# Residue replacements in a nanobody against a LuxR-type domain

The target was an HTH luxR-type domain-containing protein from Burkholderiaceae.

Target sequence: MHVGNSTGRHRPKALPSVHSPPAKASLSARELTIAQLVISGRSSKEIAKALAISPATVRKHRENIFRRVGVHSAVQLSVWWSQP

Starting nanobody, numbered sequentially along the chain: QVQLVESGGGSVQAGGSLRLSCAASGSIFSSYSFGWYRQAPGKQRELVAAISPHGRTLYADFVKGRFTISRDNAKNTVYLQMNSLKPEDTAVYYCKATLISGGGGGALSDYWGQGTQVTVSS

Predicted complex (target, then binder):
Amino acid sequence: MHVGNSTGRHRPKALPSVHSPPAKASLSARELTIAQLVISGRSSKEIAKALAISPATVRKHRENIFRRVGVHSAVQLSVWWSQP
Amino acid sequence: QVQLVESGGGSVQAGGSLRLSCAASGSIFSSYSFGWYRQAPGKQRELVAAISPHGRTLYADFVKGRFTISRDNAKNTVYLQMNSLKPEDTAVYYCKATLISGGGGGALSDYWGQGTQVTVSS
């Protein structure tokens, strides 16, 4: 169990999904904007206010972004963005 | 302060290619994320592609593999290679530099270029 790494057969490392996030993963224009705001440290409430949408909608977009990039949290998204 | 100067815009026929450049002044270029945005008349400015300090990239889905963002830290320059251009890509394209905070909530510094016009005729 461990770890959100069960799938992909590739293996078990904790944040292993960095091995190959879909390099060509594309996001909707709104999700791309939200991803950059999350990476910049904005909360769902702050993002909702900035984009004039509900926090629940922001959370749904965040889930989609995390899935498309292959991470499980805002912290992991930020780490993925910052790593070499 | 960081200053950004875009270049490489122009007019092309549909199906053509252009390469936009964003030259940044500043000794800490390698610490910034960059994004290319575009704004067509009467439309909101929208993010096209973004690149992290170490070269991770994300793209808007309307790009559909036609554009590639890249950076050359030795030249303090970010590029947007645009292939298979369509009339709907006509817009002013802007480069934006952002210093990524490690998790503070607070205003981040954003710098914008002046924009470069891309016109794609059918």
């Amino acid at each position: 169990m461990h770890v959100g790494n069960s799938t992909g057969r590739h293996r078990p490392k904790a944040l292993p999904s960095v091995h190959s996030p879909p390099a060509k993963a594309s996001l909707s224009a709104r999700e791309l904007t939200i991803a950059q705001l999350v990476i910049s440290g904005r909360s769902s409430k702050e993002i909702a206010k900035a984009l004039a949408i509900s926090p629940a909608t922001v959370r749904k977009h965040r889930e989609n972004i995390f899935r498309r990039v292959g991470v499980h949290s805002a912290v992991q998204l930020s780490v993925w963005w910052s790593q070499p | 302060q960081v200053q950004l100067v875009e270049s490489g815009g122009g007019s092309v026929q549909a199906g053509g290619s252009l390469r936009l450049s964003c030259a940044a002044s500043g000794s800490i270029f390698s610490s910034y994320s960059f994004g290319w945005y575009r704004q067509a008349p009467g439309k909101q400015r929208e993010l096209v592609a973004a690149i992290s300090p170490h070269g991770r990239t994300l793209y808007a889905d309307f790009v559909k593999g036609r554009f590639t963002i890249s950076r050359d830290n030795a030249k303090n320059t970010v590029y947007l290679q645009m292939n298979s251009l369509k009339p709907e890509d006509t817009a002013v394209y802007y480069c934006k530099a952002t210093l990524i905070s490690g998790g503070g909530g607070g205003a981040l510094s954003d710098y914008w270029g002046q924009g470069t016009q891309v016109t794609v005729s059918s």

All structures and binding effects described here were computed, not measured.

## S33->L + Y59->T

Were the binder to take on S33->L + Y59->T, the predicted result would be a large loss of binding. In the template (the best design so far, here the starting nanobody), S33 hydrogen-bonded to and lay against target W81, while Y59 paired backbones with target L27. The mutant could not be placed reliably. Leucine lacks serine's hydroxyl and may have crowded the tryptophan, but either replacement could have been responsible.

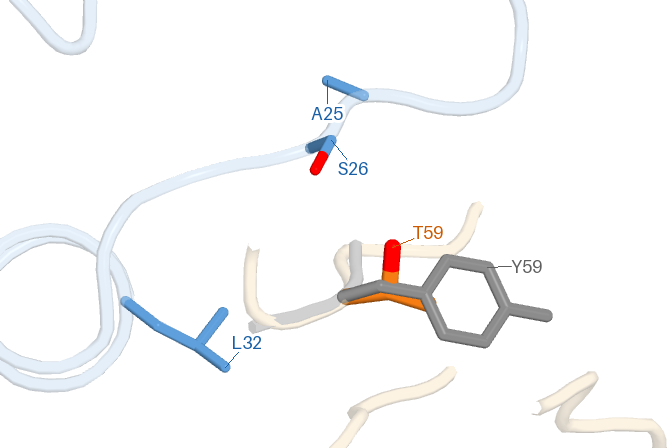
Y59->T near target A25, S26 and L32, with the old side chain gray, the new one orange and target residues blue. In every panel, a dashed line is a polar contact in that particular model; the discussion ignores those that don't recur across predictions.

## S52->Y + H54->L + L58->P

In this model, S52->Y + H54->L + L58->P appeared to leave the binder far worse at binding. In the template's CDR2, S52 and H54 hydrogen-bonded to the backbones of target W81 and S82, respectively, and L58 nestled among target L27, L32, W80 and W81. No dependable complex emerged. Proline probably filled that hydrophobic patch poorly, and tyrosine may have been too bulky.

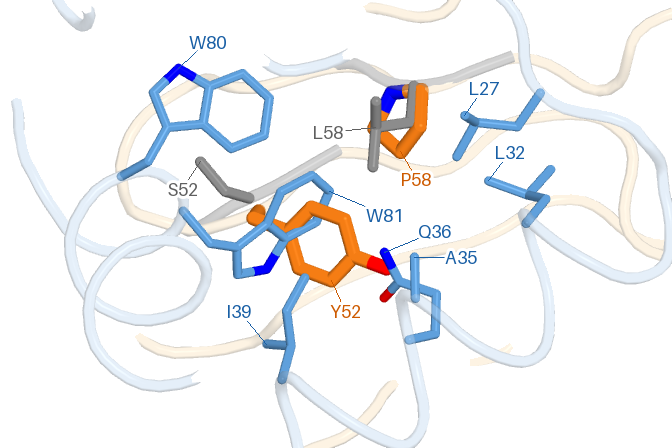
L58->P and S52->Y overlaid on the earlier pose, with target L27, L32, W80 and W81.

## H54->G + G103->L + G106->R

The model suggested that H54->G + G103->L + G106->R left affinity higher than before. G54 gave up histidine's bond to target S82, but CDR3 engaged where its glycines had made no lasting contact. L103 rested against target S78 and V79, while R106 bonded to the backbone of target G41 and formed a salt bridge with E46, despite the target's positive R42 nearby.

Binder R56 lost its bond to target W80 but, along with T57, reached target A23. The broader interface plausibly outweighed the losses, and this mutant became the template.

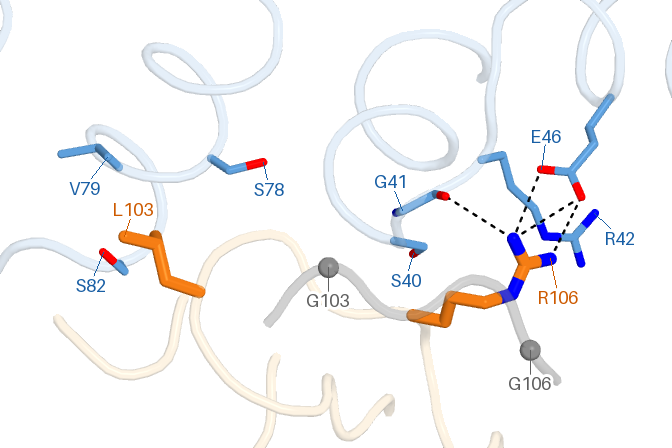
G106->R and G103->L, with the old binder overlaid on the new pose, near target G41, R42, E46, S78 and V79.

## R56->Q + L103->V + G104->S

Due to R56->Q + L103->V + G104->S, the predicted interaction was severely undermined. Binder R56 had lain against target A23, W80 and W81 and hydrogen-bonded to Q83 and P84. Binder L103 had covered target S78 and V79, whereas G104 only grazed the surface. The mutant's position was uncertain, but the shorter glutamine may have been unable to span arginine's partners.

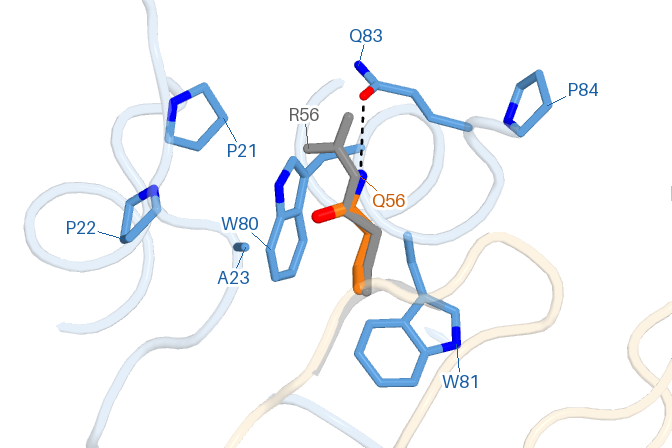
R56->Q with target A23, W80, W81, Q83 and P84.

## S52->V + T98->K + G105->R

For predicted binding, S52->V + T98->K + G105->R was very harmful. Binder S52 had bonded to the backbone of target W81, T98 had no regular partner, and G105 skimmed target I39 to G41. With no credible complex to inspect, the lost serine hydroxyl and the added bulk and charge in CDR3 all remained possible causes.

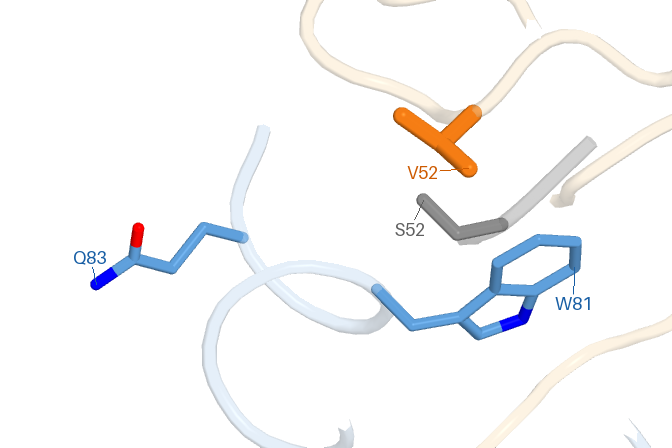
S52->V beside target W81 and Q83.

## P53->E + A107->I

Adopting P53->E + A107->I was expected to bring a large loss of binding. E53, like the proline, only brushed target W81, while I107 lost alanine's backbone bond to target S40. Binder S33 let go of target W81, and R56 left target A23 while gaining a bond to the Q83 backbone. These scattered changes suggested a loosened fit without singling out either replacement.

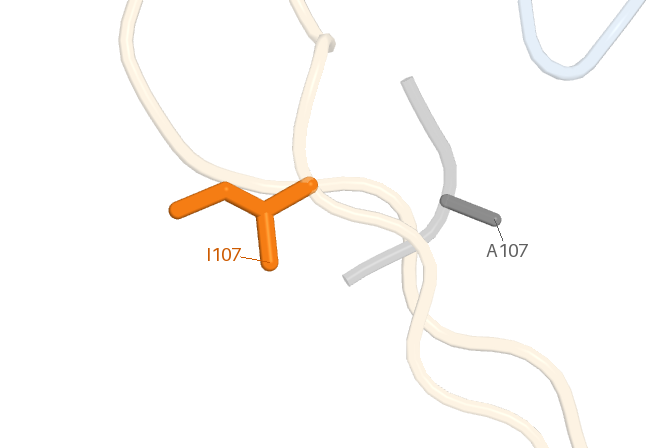
A107->I, with the old binder overlaid on the new pose.

## S33->R + I51->H + L103->F

In this model, S33->R + I51->H + L103->F appeared to make the nanobody a much poorer binder. Its S33 had sat against target W81, I51 at that residue's fringe, and L103 on target S78 and V79. The mutant found no convincing placement, perhaps because arginine could not fit where serine had met the tryptophan.

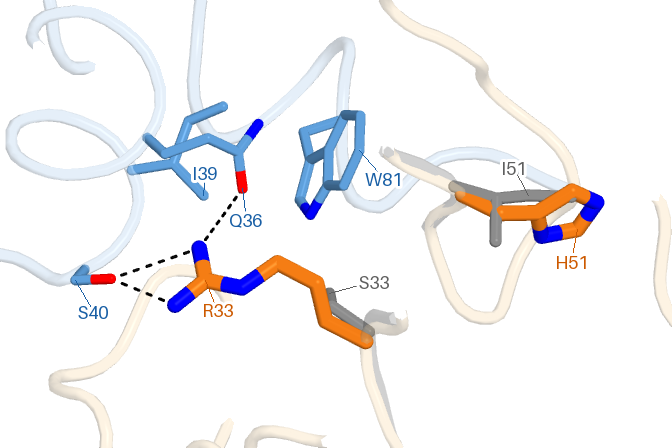
S33->R and I51->H with target Q36, I39, S40 and W81.

## S52->P + L58->H + I100->L

The model suggested that S52->P + L58->H + I100->L left affinity far lower. Binder S52 and L58 had both held target W81, and I100 had leaned on target I39 and S40. The new contacts could not be established. Proline cannot donate a hydrogen bond, and the more polar histidine probably suited leucine's hydrophobic surroundings poorly.

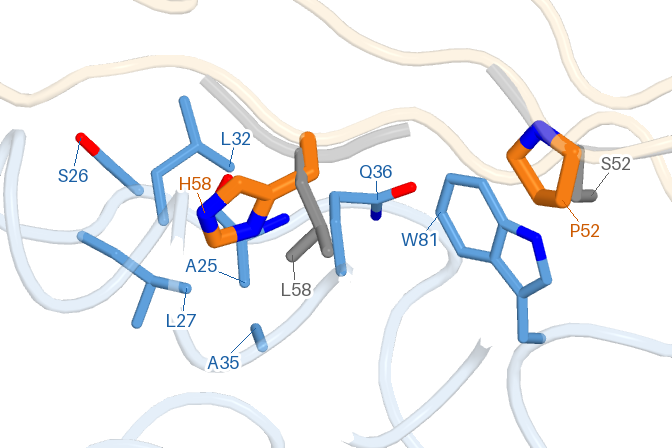
L58->H and S52->P overlaid on the earlier pose, with target L27, L32 and W81.

## R56->L + L58->P + Y59->D

Due to R56->L + L58->P + Y59->D, the modelled interaction was badly weakened. The binder shifted: L56 retained only target W80, and P58 only target W81. D59 lost tyrosine's contact with target K24 and its backbone bonds to A25 and L27. Binder S52 and T57 also lost their bonds to the target backbone. Proline, being rigid, may have distorted the segment that paired with the target.

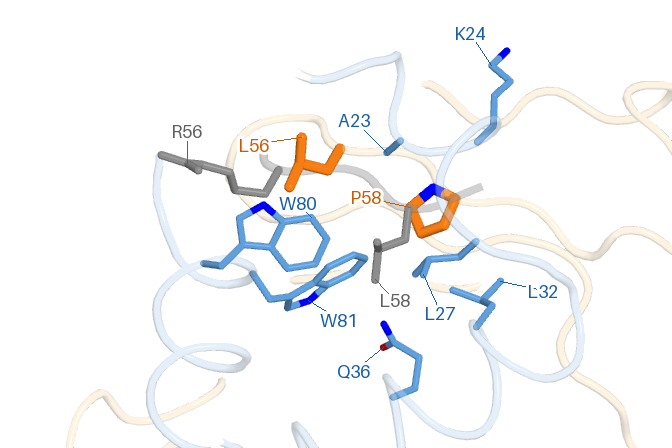
L58->P and R56->L with target A23, L27, L32, W80 and W81.

## Y59->F + L103->F + R106->E

For computed binding, Y59->F + L103->F + R106->E was harmful. F59 preserved tyrosine's contacts, suggesting that the cost lay in CDR3. There, F103 kept target V79 but lost S78, and E106 exchanged arginine's links to target G41 and E46 for a salt bridge with target R42, which apparently did not compensate.

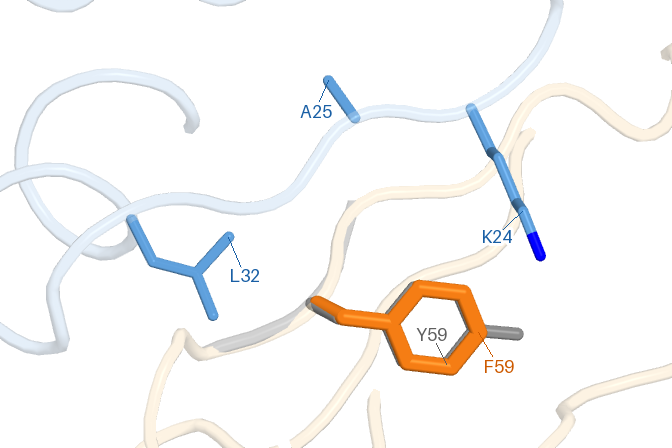
Y59->F beside target K24, A25 and L32.

## G54->Y + I100->T + A107->I

Were the binder to acquire G54->Y + I100->T + A107->I, a loss of binding would be expected. Y54 gained packing against target S82, Q83 and P84, but T100 lost target I39. I107 touched target S40 without alanine's backbone bond, and binder R106 lost its bond to target G41. Uncovering the hydrophobic I39 may have contributed.

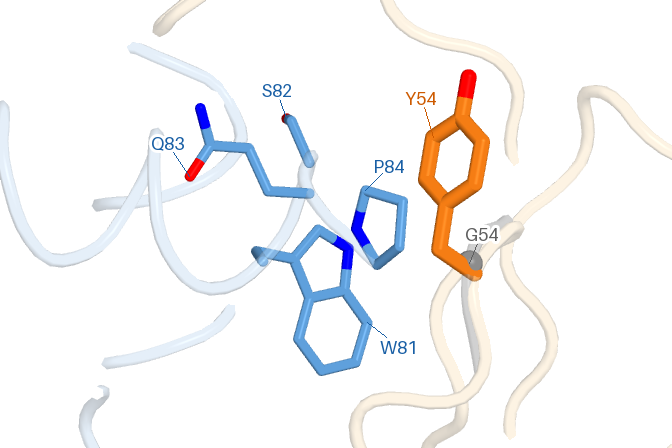
G54->Y with target W81, S82, Q83 and P84.

## L103->R + G104->F

In this model, L103->R + G104->F appeared to leave binding about the same, and the template was retained. Neither new side chain held the target consistently, so the packing on target S78 and V79 disappeared, while binder D61 gained a hydrogen bond to target S26. Either leucine's contacts were dispensable or other changes offset their loss.

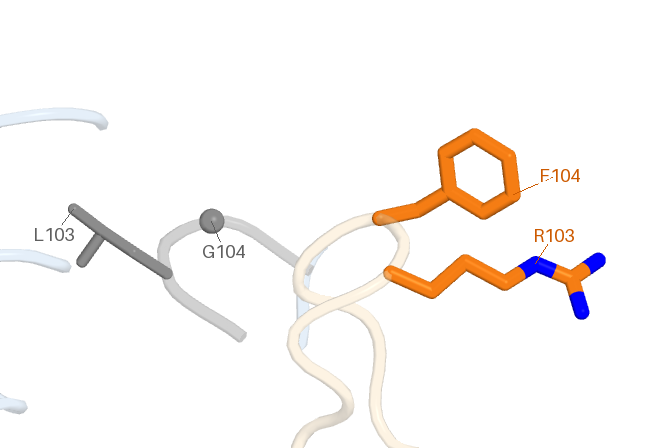
G104->F and L103->R, with the old binder overlaid on the new pose.

## I100->R + A107->I

The model suggested that I100->R + A107->I raised affinity, and this mutant became the template. R100 stayed against target I39 and added hydrogen bonds to Q36 and S40, while I107 traded a backbone bond for packing on target S40. Arginine's long stem and polar tip seemed to suit this mixed surface. The gain came although binder S33 and R106 lost their bonds to target W81 and G41, respectively, and binder L47 left target Q36.

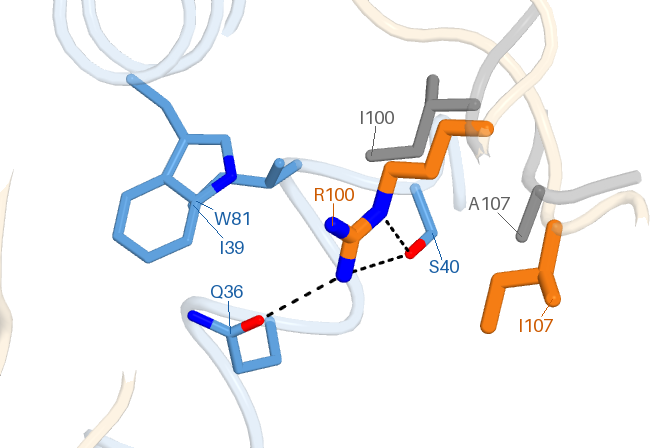
I100->R and A107->I with target Q36, I39, S40 and W81.

## P53->E + T57->S + D110->E

Due to P53->E + T57->S + D110->E, the predicted interaction was reinforced, and all three replacements entered the template. E53 still only grazed target W81, S57 kept the backbone bonds to target A23 and A25, and position 110 remained without a stable partner. Binder D61 gained a hydrogen bond to target S26, but the contacts otherwise left the improvement unexplained.

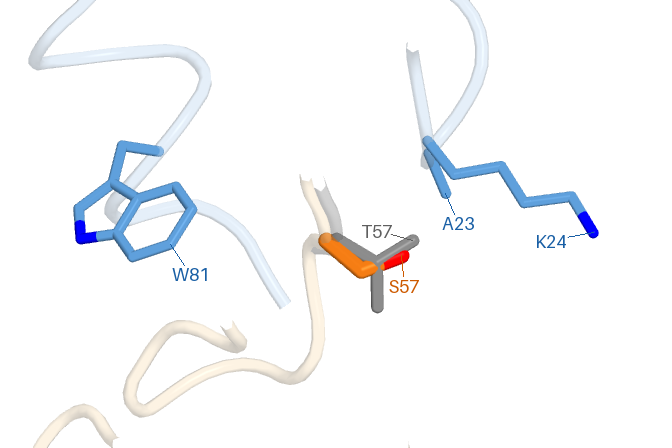
T57->S near target A23, K24 and W81.

## G54->Y + S57->T + R100->W

For predicted binding, G54->Y + S57->T + R100->W was highly damaging. Binder G54 had skimmed target Q83 and P84, S57 had paired with the target backbone, and R100 had bonded to target Q36 and S40. No trustworthy arrangement was found. Since T57 had served in earlier templates, the bulky aromatic rings were the likelier cause.

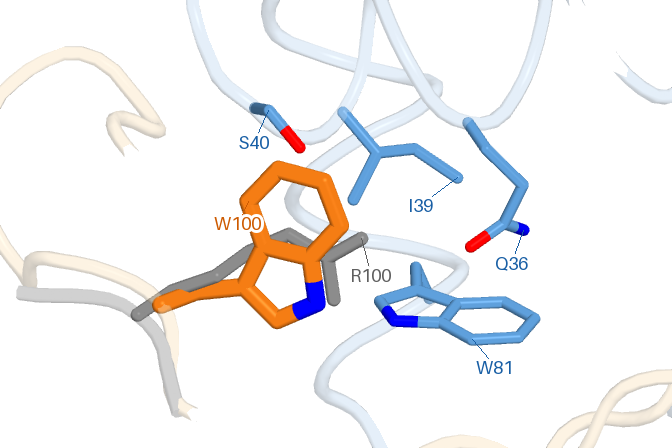
R100->W overlaid on the earlier pose, with target Q36, I39, S40 and W81.

## G54->H + R56->W + L58->Y

Taking on G54->H + R56->W + L58->Y was predicted to cause a severe loss of binding. Binder G54 had been peripheral, but R56 and L58 had both pressed against target W80 and W81. The mutant had no well-defined position. Large rings may have overfilled this region, and tryptophan was unlikely to reproduce arginine's bonds to target Q83 and P84.

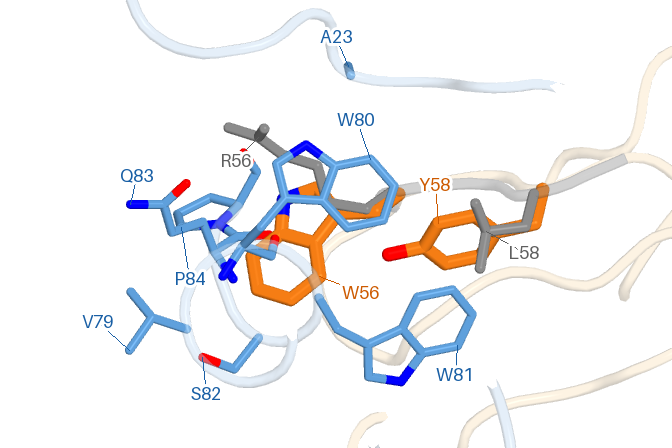
L58->Y and R56->W overlaid on the earlier pose, with target A23, W80, W81, Q83 and P84.

## G54->N + S57->A + G104->Y

In this model, G54->N + S57->A + G104->Y appeared to leave binding far worse. N54 gained a bond to the backbone of target S82 and packing against Q83 and P84. However, A57 lost the backbone bond to target A23, keeping that to A25. Y104 merely brushed target G41, and binder L103 lifted off target S78 and V79. Frayed backbone pairing may have contributed, although the size of the loss was not fully explained.

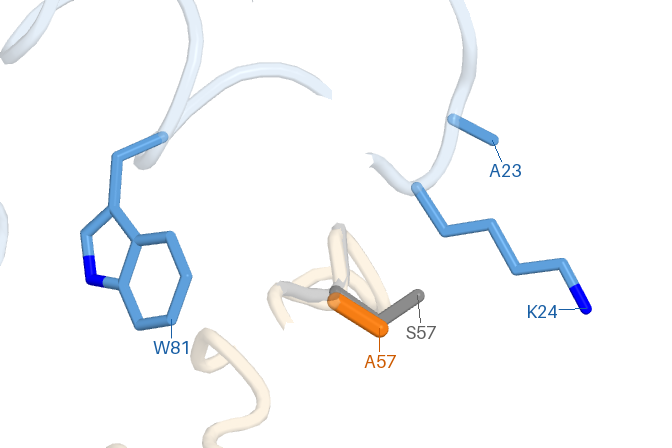
S57->A near target A23, K24 and W81.

## The best design

The best design carried P53->E + H54->G + T57->S + I100->R + G103->L + G106->R + A107->I + D110->E. It was predicted to bind far better than the starting nanobody, and its interface was modelled with confidence.

Final sequence: QVQLVESGGGSVQAGGSLRLSCAASGSIFSSYSFGWYRQAPGKQRELVAAISEGGRSLYADFVKGRFTISRDNAKNTVYLQMNSLKPEDTAVYYCKATLRSGLGGRILSEYWGQGTQVTVSS

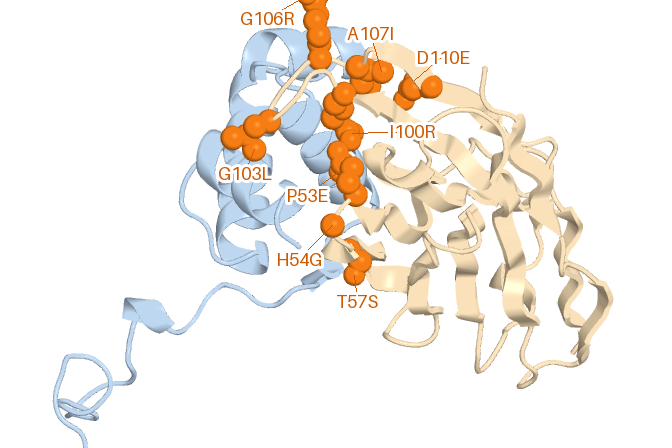
The whole final complex, with the target pale blue, the binder pale orange and side chains that differ from the start as orange spheres.

## What the target wanted from a binder

The predictions favored a CDR2 fitted around target W80 and W81: a small hydrogen-bonding serine at binder position 52, a long arginine at 56 reaching the target's C-terminus, and an aliphatic leucine at 58 in the hydrophobic patch. The binder's small S33 and A50 also met W81. Binder positions 57, 59 and 61 paired with the target backbone from A23 to L27, and D61 added a salt bridge to target R68.

In CDR3, the predictions favored R100, which combined packing with hydrogen bonding on the target's Q36 to S40 helix, together with I107 against target S40. L103 supplied useful-looking but apparently replaceable packing, and R106 was not among the final interface's main contacts.

They disfavored mutants carrying proline at binder position 52 or 58, larger residues at 33 or 52, aromatic rings at 58 or 100, or any replacement of R56. Rebuilding contacts at 54 never accompanied a gain. Because replacements always came in groups, these preferences remained inferences, and context mattered: P53->E and A107->I sharply lowered predicted binding as a pair, yet both entered the best design alongside other replacements.